# Fitting a nanobody to the homeobox protein HD-8

A protein surface that mixes charged and oily side chains sets a binder two tasks at once. Covering the oily groups is favorable, but it also strips water from their polar neighbors, which then need new partners at the right distance and angle. The target here, homeobox protein HD-8 from Nosema, poses this problem for a nanobody.

Target sequence: MDKDILKRESEIQAYLGLVKLKKRREETQKEISKYRKTPLQIKVLTEIFRMTEFPSTQTKMDLSLLIDLPIQTVQVWFQNERRNKRRKLRKEGKNISNDTESLFEISILTLVEIVKFCKKNLGYSQKDNTFF

Starting nanobody: QVKLEESGGGSVQAGGSLRLSCAASGHIKSINSMGWFRQVPGKEREGVARISSDGSRTWYADSVRDRFTISQDNAKNTVYLQMNSLKLEDTAIYYCTLSYVTEDGELIVPLVWGQGTQVTVSS

A model of the two together, with the target as the first chain:
């Protein structure tokens, strides 16, 4: 068996491994922490968080489509926001309640109304509104 | 889980009065408003009245202003709708609601609905 062929295959496989690792790292960073959100996306997420800290899986899926964020980015945002709230309450010396909240489903119609409200609040034009 | 118990519906002659009650049990932190919607069969539900959780703000539909009064008992988590000078067009199913209201007050989102109570006004 030709040793030069085996060496070249190994070099190619190592290169493809690095490409896969880079692609995986980029997707992870993009989905978890470094995806820059628009003012509209932040406003909508914040309004939903005021309604519930624990939106249902279906609500997060619908939200992901409505505001054009990857589902994992939405998921991490709520996890981080819950952690930030807990941190603020501890610093203020407030009682951290252990009330168990059920996952809360928000209807798609309500989500659409919240997005429309946030657009109006930010002064966005409603021309060519493909979501509604 | 939040539950709503409605009472006080029934039949009355035009010009009469009824008082609706709604008791809420449980807690959802996002609720900052209590109120009433109504629905005539075949039509969309419409807002009738609402009151902020601290009682500082009230709102009434134009069709019921000066005839209906909303109030609350915060110790019992109960809201009341006093309906005076009832008209035939007030005949509907009345739903107690618990709502989220946005910080600027411009959007009202009903989150919890009661089963509804029938109000029938006859001539």
């Amino acid at each position: 068996m030709d040793k030069d062929i085996l060496k070249r295959e190994s070099e190619i496989q190592a290169y493809l491994g690095l490409v896969k690792l880079k692609k995986r790292r980029e997707e992870t960073q993009k989905e978890i922490s470094k995806y820059r959100k628009t003012p509209l996306q932040i406003k909508v997420l914040t309004e939903i968080f005021r309604m519930t800290e624990f939106p249902s899986t279906q609500t997060k899926m619908d939200l992901s489509l409505l505001i054009d964020l990857p589902i994992q980015t939405v998921q991490v945002w709520f996890q981080n926001e819950r952690r930030n709230k807990r941190r603020k309450l501890r610093k203020e010396g407030k009682n951290i309640s252990n009330d168990t909240e059920s996952l809360f489903e928000i209807s798609i119609l309500t989500l659409v109304e919240i997005v429309k409200f946030c657009k109006k609040n930010l002064g966005y034009s409603q021309k060519d509104n493909t979501f509604f | 889980q939040v539950k709503l118990e409605e009472s006080g519906g029934g039949s009355v002659q035009a010009g009469g009065s009824l008082r609706l009650s709604c008791a809420a049990s449980g807690h959802i932190k996002s609720i900052n408003s209590m109120g009433w919607f109504r629905q005539v069969p075949g039509k969309e539900r419409e807002g009738v009245a609402r009151i902020s959780s601290d009682g500082s703000r009230t709102w009434y539909a134009d069709s019921v202003r000066d005839r209906f009064t909303i109030s609350q008992d915060n110790a019992k988590n109960t809201v009341y709708l006093q309906m005076n000078s009832l008209k035939l067009e007030d005949t509907a199913i009345y739903y107690c609601t618990l709502s989220y209201v946005t910080e600027d007050g411009e959007l009202i989102v009903p989150l919890v609905w009661g089963q509804g109570t029938q109000v029938t006004v006859s001539s």

Each trial makes one or more replacements in the running best, and residues are numbered sequentially along each chain, not by an antibody scheme. All structures and changes in binding come from computation, not measurement.

## The acidic residues of CDR3

Trial 1 makes E106->L in CDR3, the nanobody's third binding loop. The starting design has no reliable placement on the target, so E106 has no contacts to describe. Predicted binding is unchanged. Trading a charge for a hydrophobic side chain leaves the placement unresolved, and the replacement is not kept.

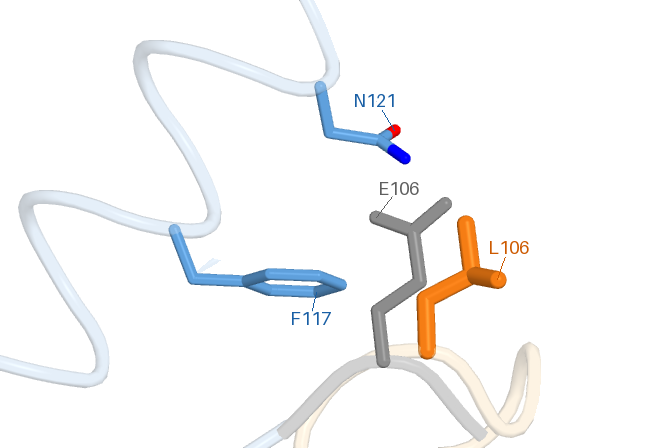
Binder E106->L near target F117 and N121, with the old side chain in gray, the new one in orange and target residues in blue. Dashes in these pictures mark polar contacts in a single prediction; some don't hold up in repeat predictions, and the text doesn't count them.

Trial 2 tries E103->D, at another binder glutamate with no defined partner. Computed binding stays about level. The same charge on a shorter side chain gives no clearer picture of the complex, and the starting design remains the running best.

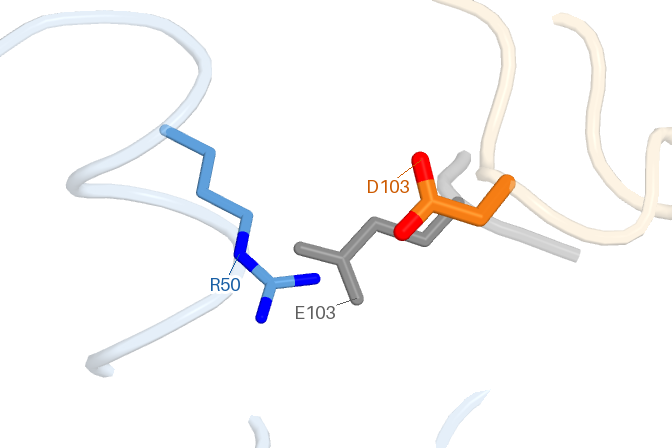
Binder E103->D, shown with target R50.

In trial 3, D104->G removes a binder side chain whose contacts are likewise unknown. The replacement is predicted to be neutral and is set aside. Glycine generally lets a loop bend more freely, but no dependable pose emerges.

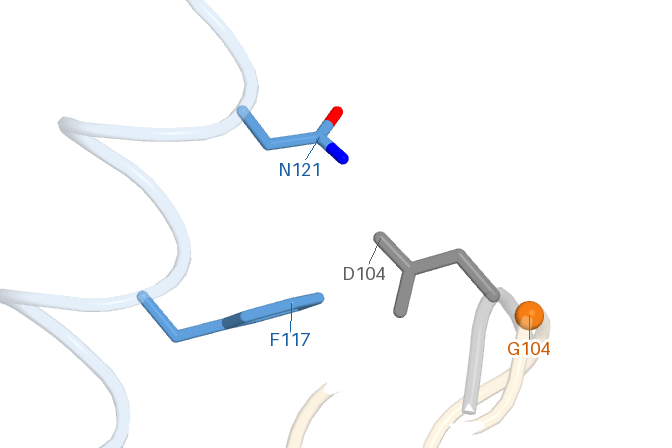
Binder D104->G, shown with target F117 and N121.

Trial 4 turns the same aspartate into a longer, uncharged amide with D104->Q. Predicted binding is again unchanged, and the starting design stays. With neither version settled on the target, such ties say little about what the position prefers.

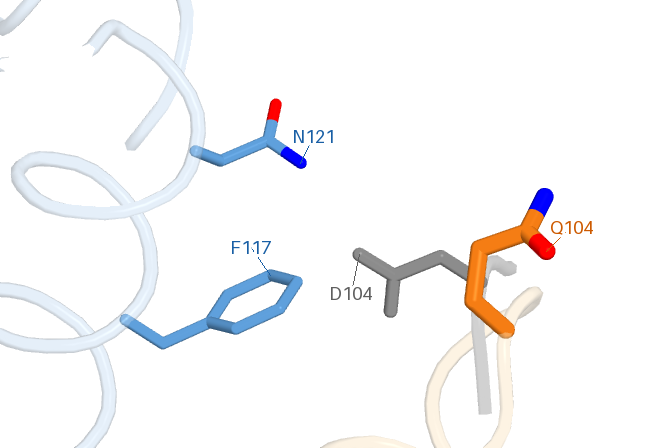
Binder D104->Q, shown with target F117 and N121.

## CDR1 and the target around R50

Trial 5 moves to the first binding loop, CDR1, with I31->N. The isoleucine has no assignable contacts. Computed binding goes up, and the variant becomes the running best. The nanobody now takes a defined pose, in which N31 forms a hydrogen bond to the backbone of target R50. An isoleucine side chain cannot make that bond, so the amide plausibly gives the loop a specific point of attachment.

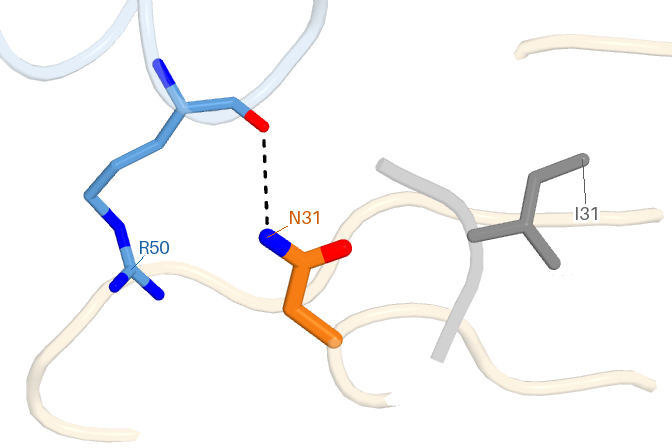
Binder I31->N beside target R50, with the old binder laid onto the new pose.

Trial 6 makes K29->N. The binder's lysine donates a hydrogen bond to the backbone of target M51 and forms a salt bridge with target E101. The variant is predicted to bind more tightly and is carried forward.

N29 only grazes the target, along R50 to E53 and at E101, but its neighbors gain. Binder N31 adds a hydrogen bond to target R50 and rests against it, while binder N32 bonds to the backbone of target M51. The long lysine may have held the loop in a less useful position, which would make its salt bridge worth giving up.

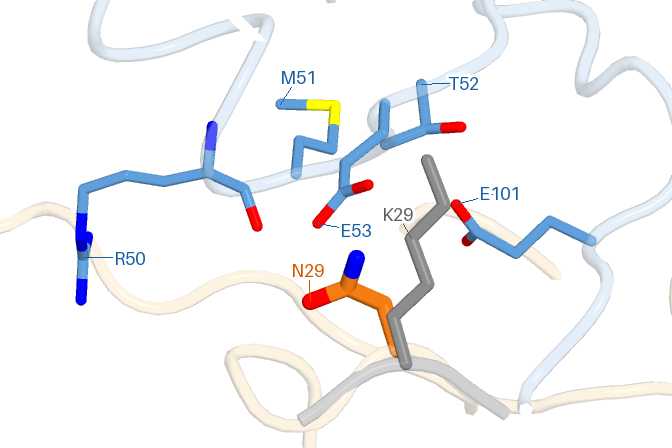
Binder K29->N with target R50, M51, T52, E53 and E101, the old binder laid onto the new pose.

Trial 7 combines N29->K/N31->I/N32->D. Going in, binder N29 lightly brushes the target, N31 holds target R50, and N32 bonds to the backbone of target M51. Predicted binding is greatly reduced, and the running best stands. The variant has no reliable pose. It amounts to the starting sequence with an aspartate at position 32, so undoing the earlier gains could explain the loss, and the effect of D32 cannot be separated out.

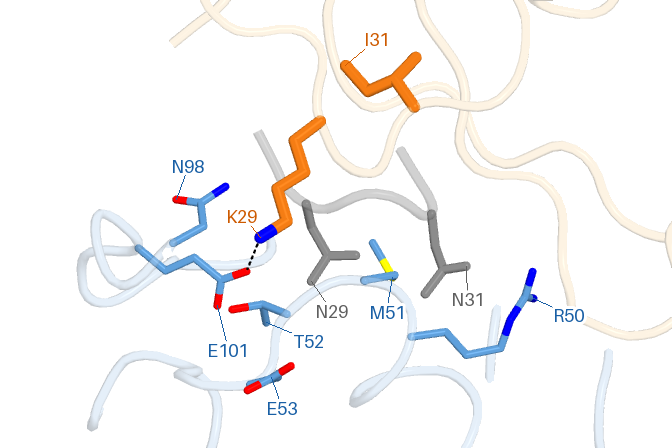
Binder N29->K/N31->I, shown with target R50, M51, T52, E53, N98 and E101.

## CDR3 and the target's hydrophobic side chains

Trial 8 makes L111->V, shortening a binder leucine that lies against target M51 and F104. This is predicted to be tolerated, though with no gain the leucine stays. Valine still reaches M51 but not F104, and binder Q1 also loses touch with F104. That target phenylalanine, which sits in a loop, therefore seems to contribute little.

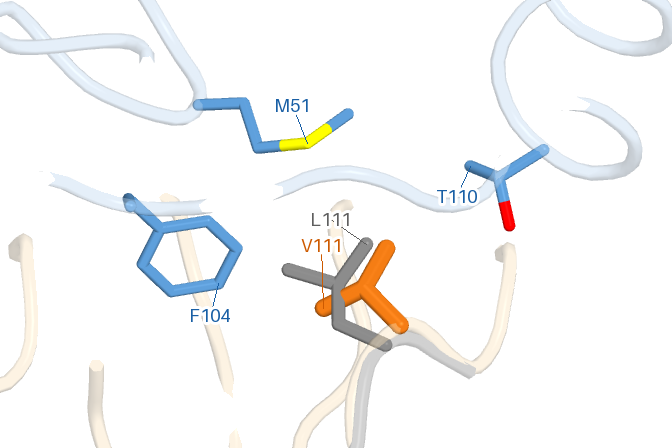
Binder L111->V, shown with target M51, F104 and T110.

Trial 9 applies L107->E to a binder leucine resting on E113 and F117 of a target helix. Computed binding goes down sharply, and the replacement is dropped. No settled pose remains to inspect, but the chemistry suggests a cause. Glutamate would bring a negative charge next to target E113 while removing hydrophobic cover from the ring of F117.

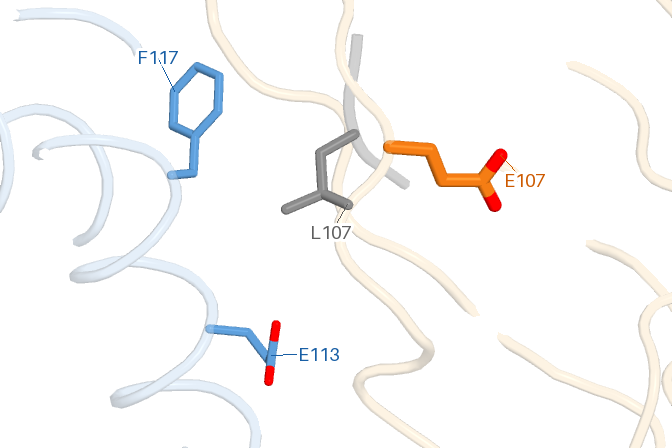
Binder L107->E, shown with target E113 and F117.

## Where CDR1 and CDR3 meet the target

Trial 10 changes both loops with N31->S/Y100->K/L107->Y. Binder N31 bonds to target R50, and binder L107 covers target E113 and F117. Binder Y100 forms hydrogen bonds with target E47 and R50 and lies against R50, M51 and I114.

The variant is predicted to bind far more weakly and is discarded. Its placement becomes uncertain. Serine may be too short to stand in for asparagine, lysine would put a positive charge near target R50, and tyrosine may crowd the leucine's space. Any or all of these could be responsible.

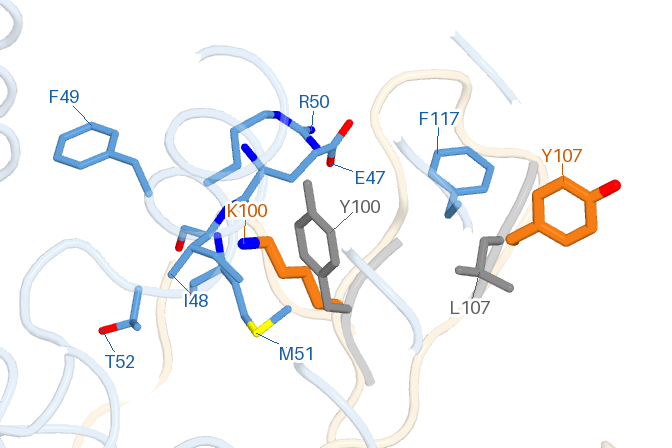
Binder Y100->K/L107->Y with target E47 through T52 and F117, the variant laid onto the earlier design's pose.

Trial 11 makes H27->R in CDR1, where the histidine sits against target D99 and E101. Predicted binding is reduced, so H27 remains. The arginine touches D99 and forms a salt bridge with it, but the contact with E101 disappears, and binder L107 no longer meets target E113. An ion pair open to water often earns little, and this one may come at the cost of fit elsewhere.

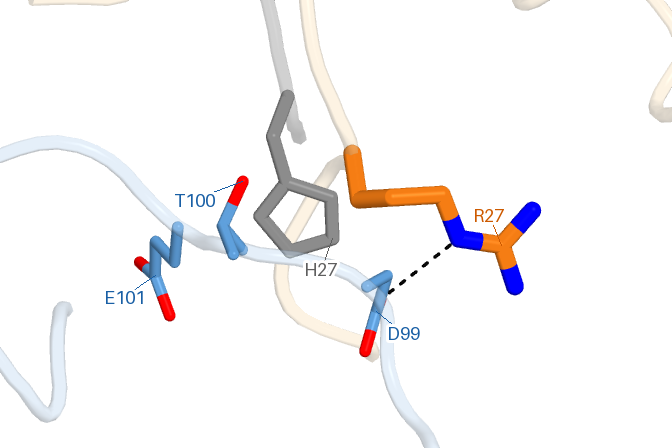
Binder H27->R, shown with target D99, T100 and E101.

Trial 12 tests N31->Q, at the asparagine that nestles against target R50 and bonds to both its backbone and its side chain. The replacement is predicted to be severely damaging and is not kept. The nanobody loses its defined pose, although glutamine carries the same amide only one carbon farther out. Hydrogen bonds depend on geometry, and this position appears to need asparagine's reach as well as its chemistry.

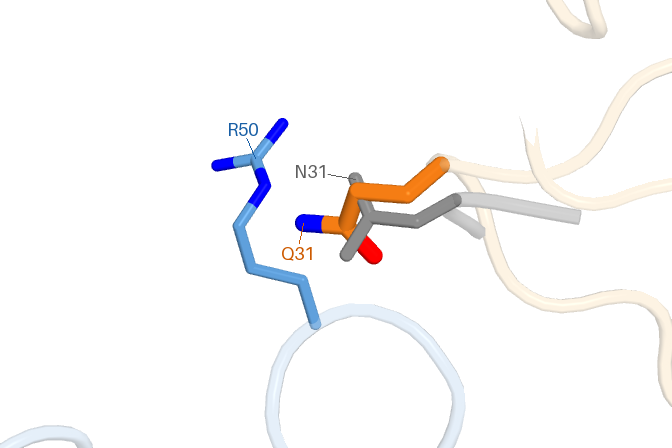
Binder N31->Q, shown with target R50.

## CDR3 along the target's helices

Trial 13 brings together S33->A/T102->S/V109->I. Binder S33, in CDR1, has no lasting contact with the target. In CDR3, T102 touches target E47 and F117, and V109 touches target T110. Predicted binding is improved, and all three replacements enter the running best.

A33 still has no steady partner, S102 keeps only the F117 contact, and I109 reaches target M51 as well as T110. Meanwhile binder Q1 lets go of target F104 and E105, and binder N32 loses its bond to target M51. The larger isoleucine may fill the space between helices better, but no variant isolates it, so the gain belongs to the set.

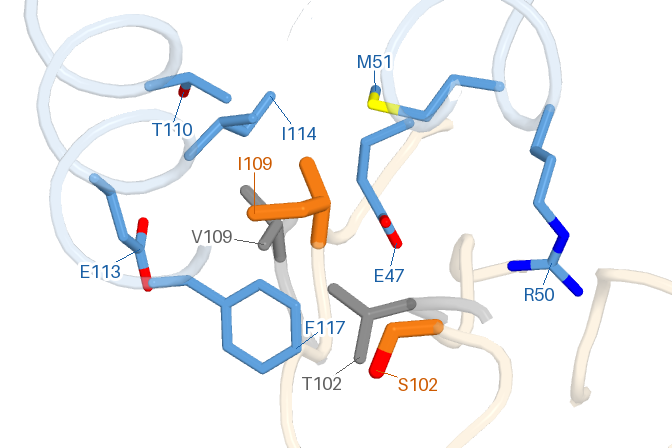
Binder T102->S/V109->I, shown with target E47, R50, M51, T110, E113, I114 and F117.

Trial 14 makes E103->Q, neutralizing a binder glutamate that only skims target E47 and R50. Computed binding goes down, and the glutamate is retained. Q103 leans on target R50 and binder E106 now meets target F117, but binder Y100 no longer packs against target E47. The negative charge may help by attracting R50 from a distance, or the cost may lie in disturbing Y100.

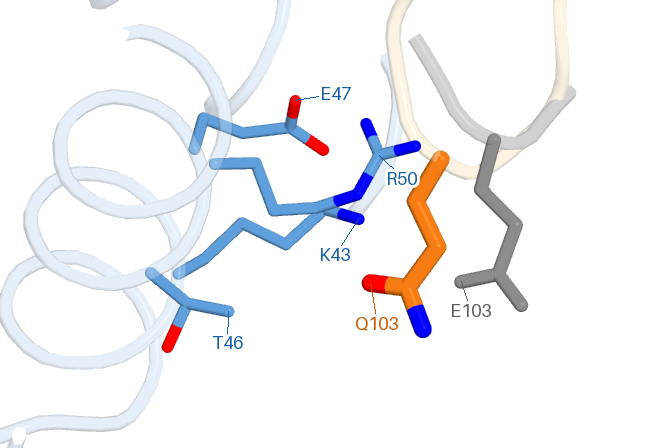
Binder E103->Q, shown with target K43, T46, E47 and R50.

Trial 15 neutralizes the next residue with D104->N. This binder aspartate lies against target F117 and forms a hydrogen bond with target N121. Predicted binding is essentially unchanged, and the running best keeps D104. Asparagine makes only glancing contact with either partner, which suggests that neither those interactions nor the charge contributes much.

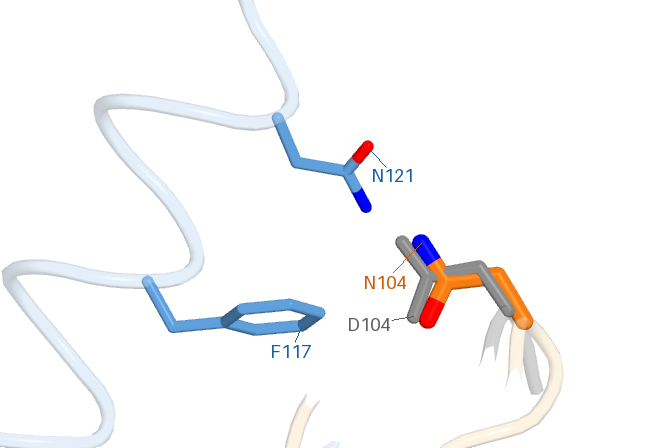
Binder D104->N, shown with target F117 and N121.

## The binder opposite target E47, R50 and M51

Trial 16 makes N31->G/Y100->E/V101->T. All three binder residues form hydrogen bonds with target R50, V101 through its backbone. Y100 also bonds to target E47 and lies against E47, R50 and M51.

Computed binding falls steeply, and the set is rejected. No trustworthy pose remains. Glycine removes the amide at position 31, and a glutamate at 100 could be repelled by target E47, but the blame cannot be divided among the three replacements.

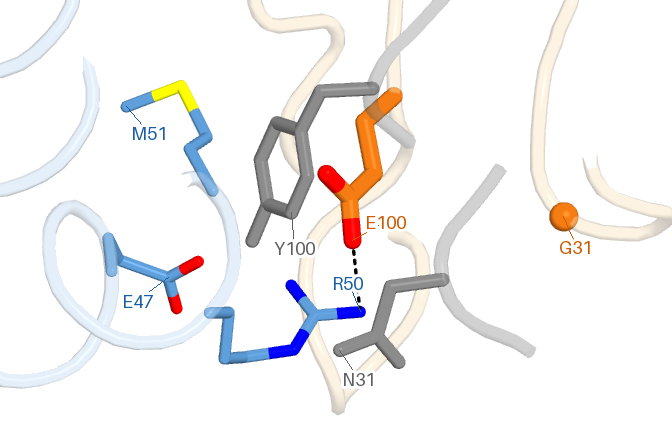
Binder N31->G/Y100->E, shown with target E47, R50 and M51.

Trial 17 makes Y100->Q alone, at the tyrosine spanning target E47, R50 and M51. The variant is predicted to bind much more weakly, so the tyrosine stays. Once more the nanobody cannot be placed with confidence. Glutamine can form hydrogen bonds but lacks a broad, rigid ring, as do the lysine and glutamate tried here earlier. The site probably rewards a flat packing surface and a polar tip in the same side chain.

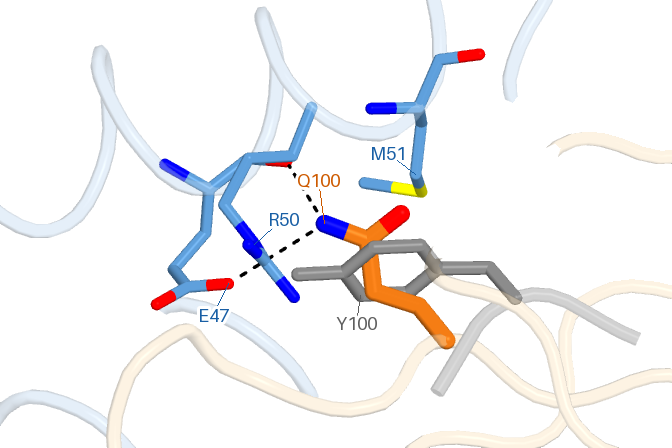
Binder Y100->Q, shown with target E47, R50 and M51.

## The interface as a whole

The best design overall is the one from trial 13, which carries K29->N/I31->N/S33->A/T102->S/V109->I. It is predicted to bind far more tightly than the starting nanobody, although confidence in its modelled interface is only moderate.

Final nanobody: QVKLEESGGGSVQAGGSLRLSCAASGHINSNNAMGWFRQVPGKEREGVARISSDGSRTWYADSVRDRFTISQDNAKNTVYLQMNSLKLEDTAIYYCTLSYVSEDGELIIPLVWGQGTQVTVSS

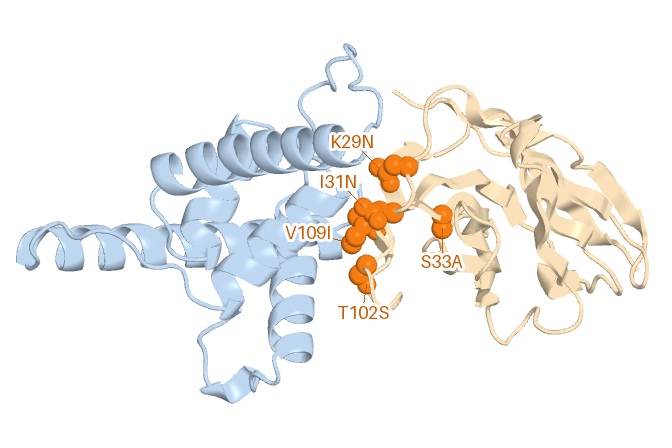
The whole final complex, with the target in pale blue, the binder in pale orange and side chains that differ from the start as orange spheres.

The predictions favor a binder that surrounds target R50 with well-placed hydrogen bonds, from an asparagine at position 31, a tyrosine at 100 and the backbone of residue 101. Beside this polar center they favor hydrophobic cover, most clearly a leucine at binder position 107 over target E113 and F117. Isoleucine at 109, against target M51 and T110, is favored as part of a set with binder A33 and S102. Toward the edges, the binder fares better in the predictions with asparagine than lysine at 29, histidine than arginine at 27, and glutamate than glutamine at 103, while positions 104 and 111 tolerate conservative replacements.

The predictions argue against lengthening the amide at binder position 31, giving up the ring at 100, or placing an acid at 107 near target E113. Nor do they reward salt bridges from CDR1 to the target's acidic rim when these come at the expense of the central fit.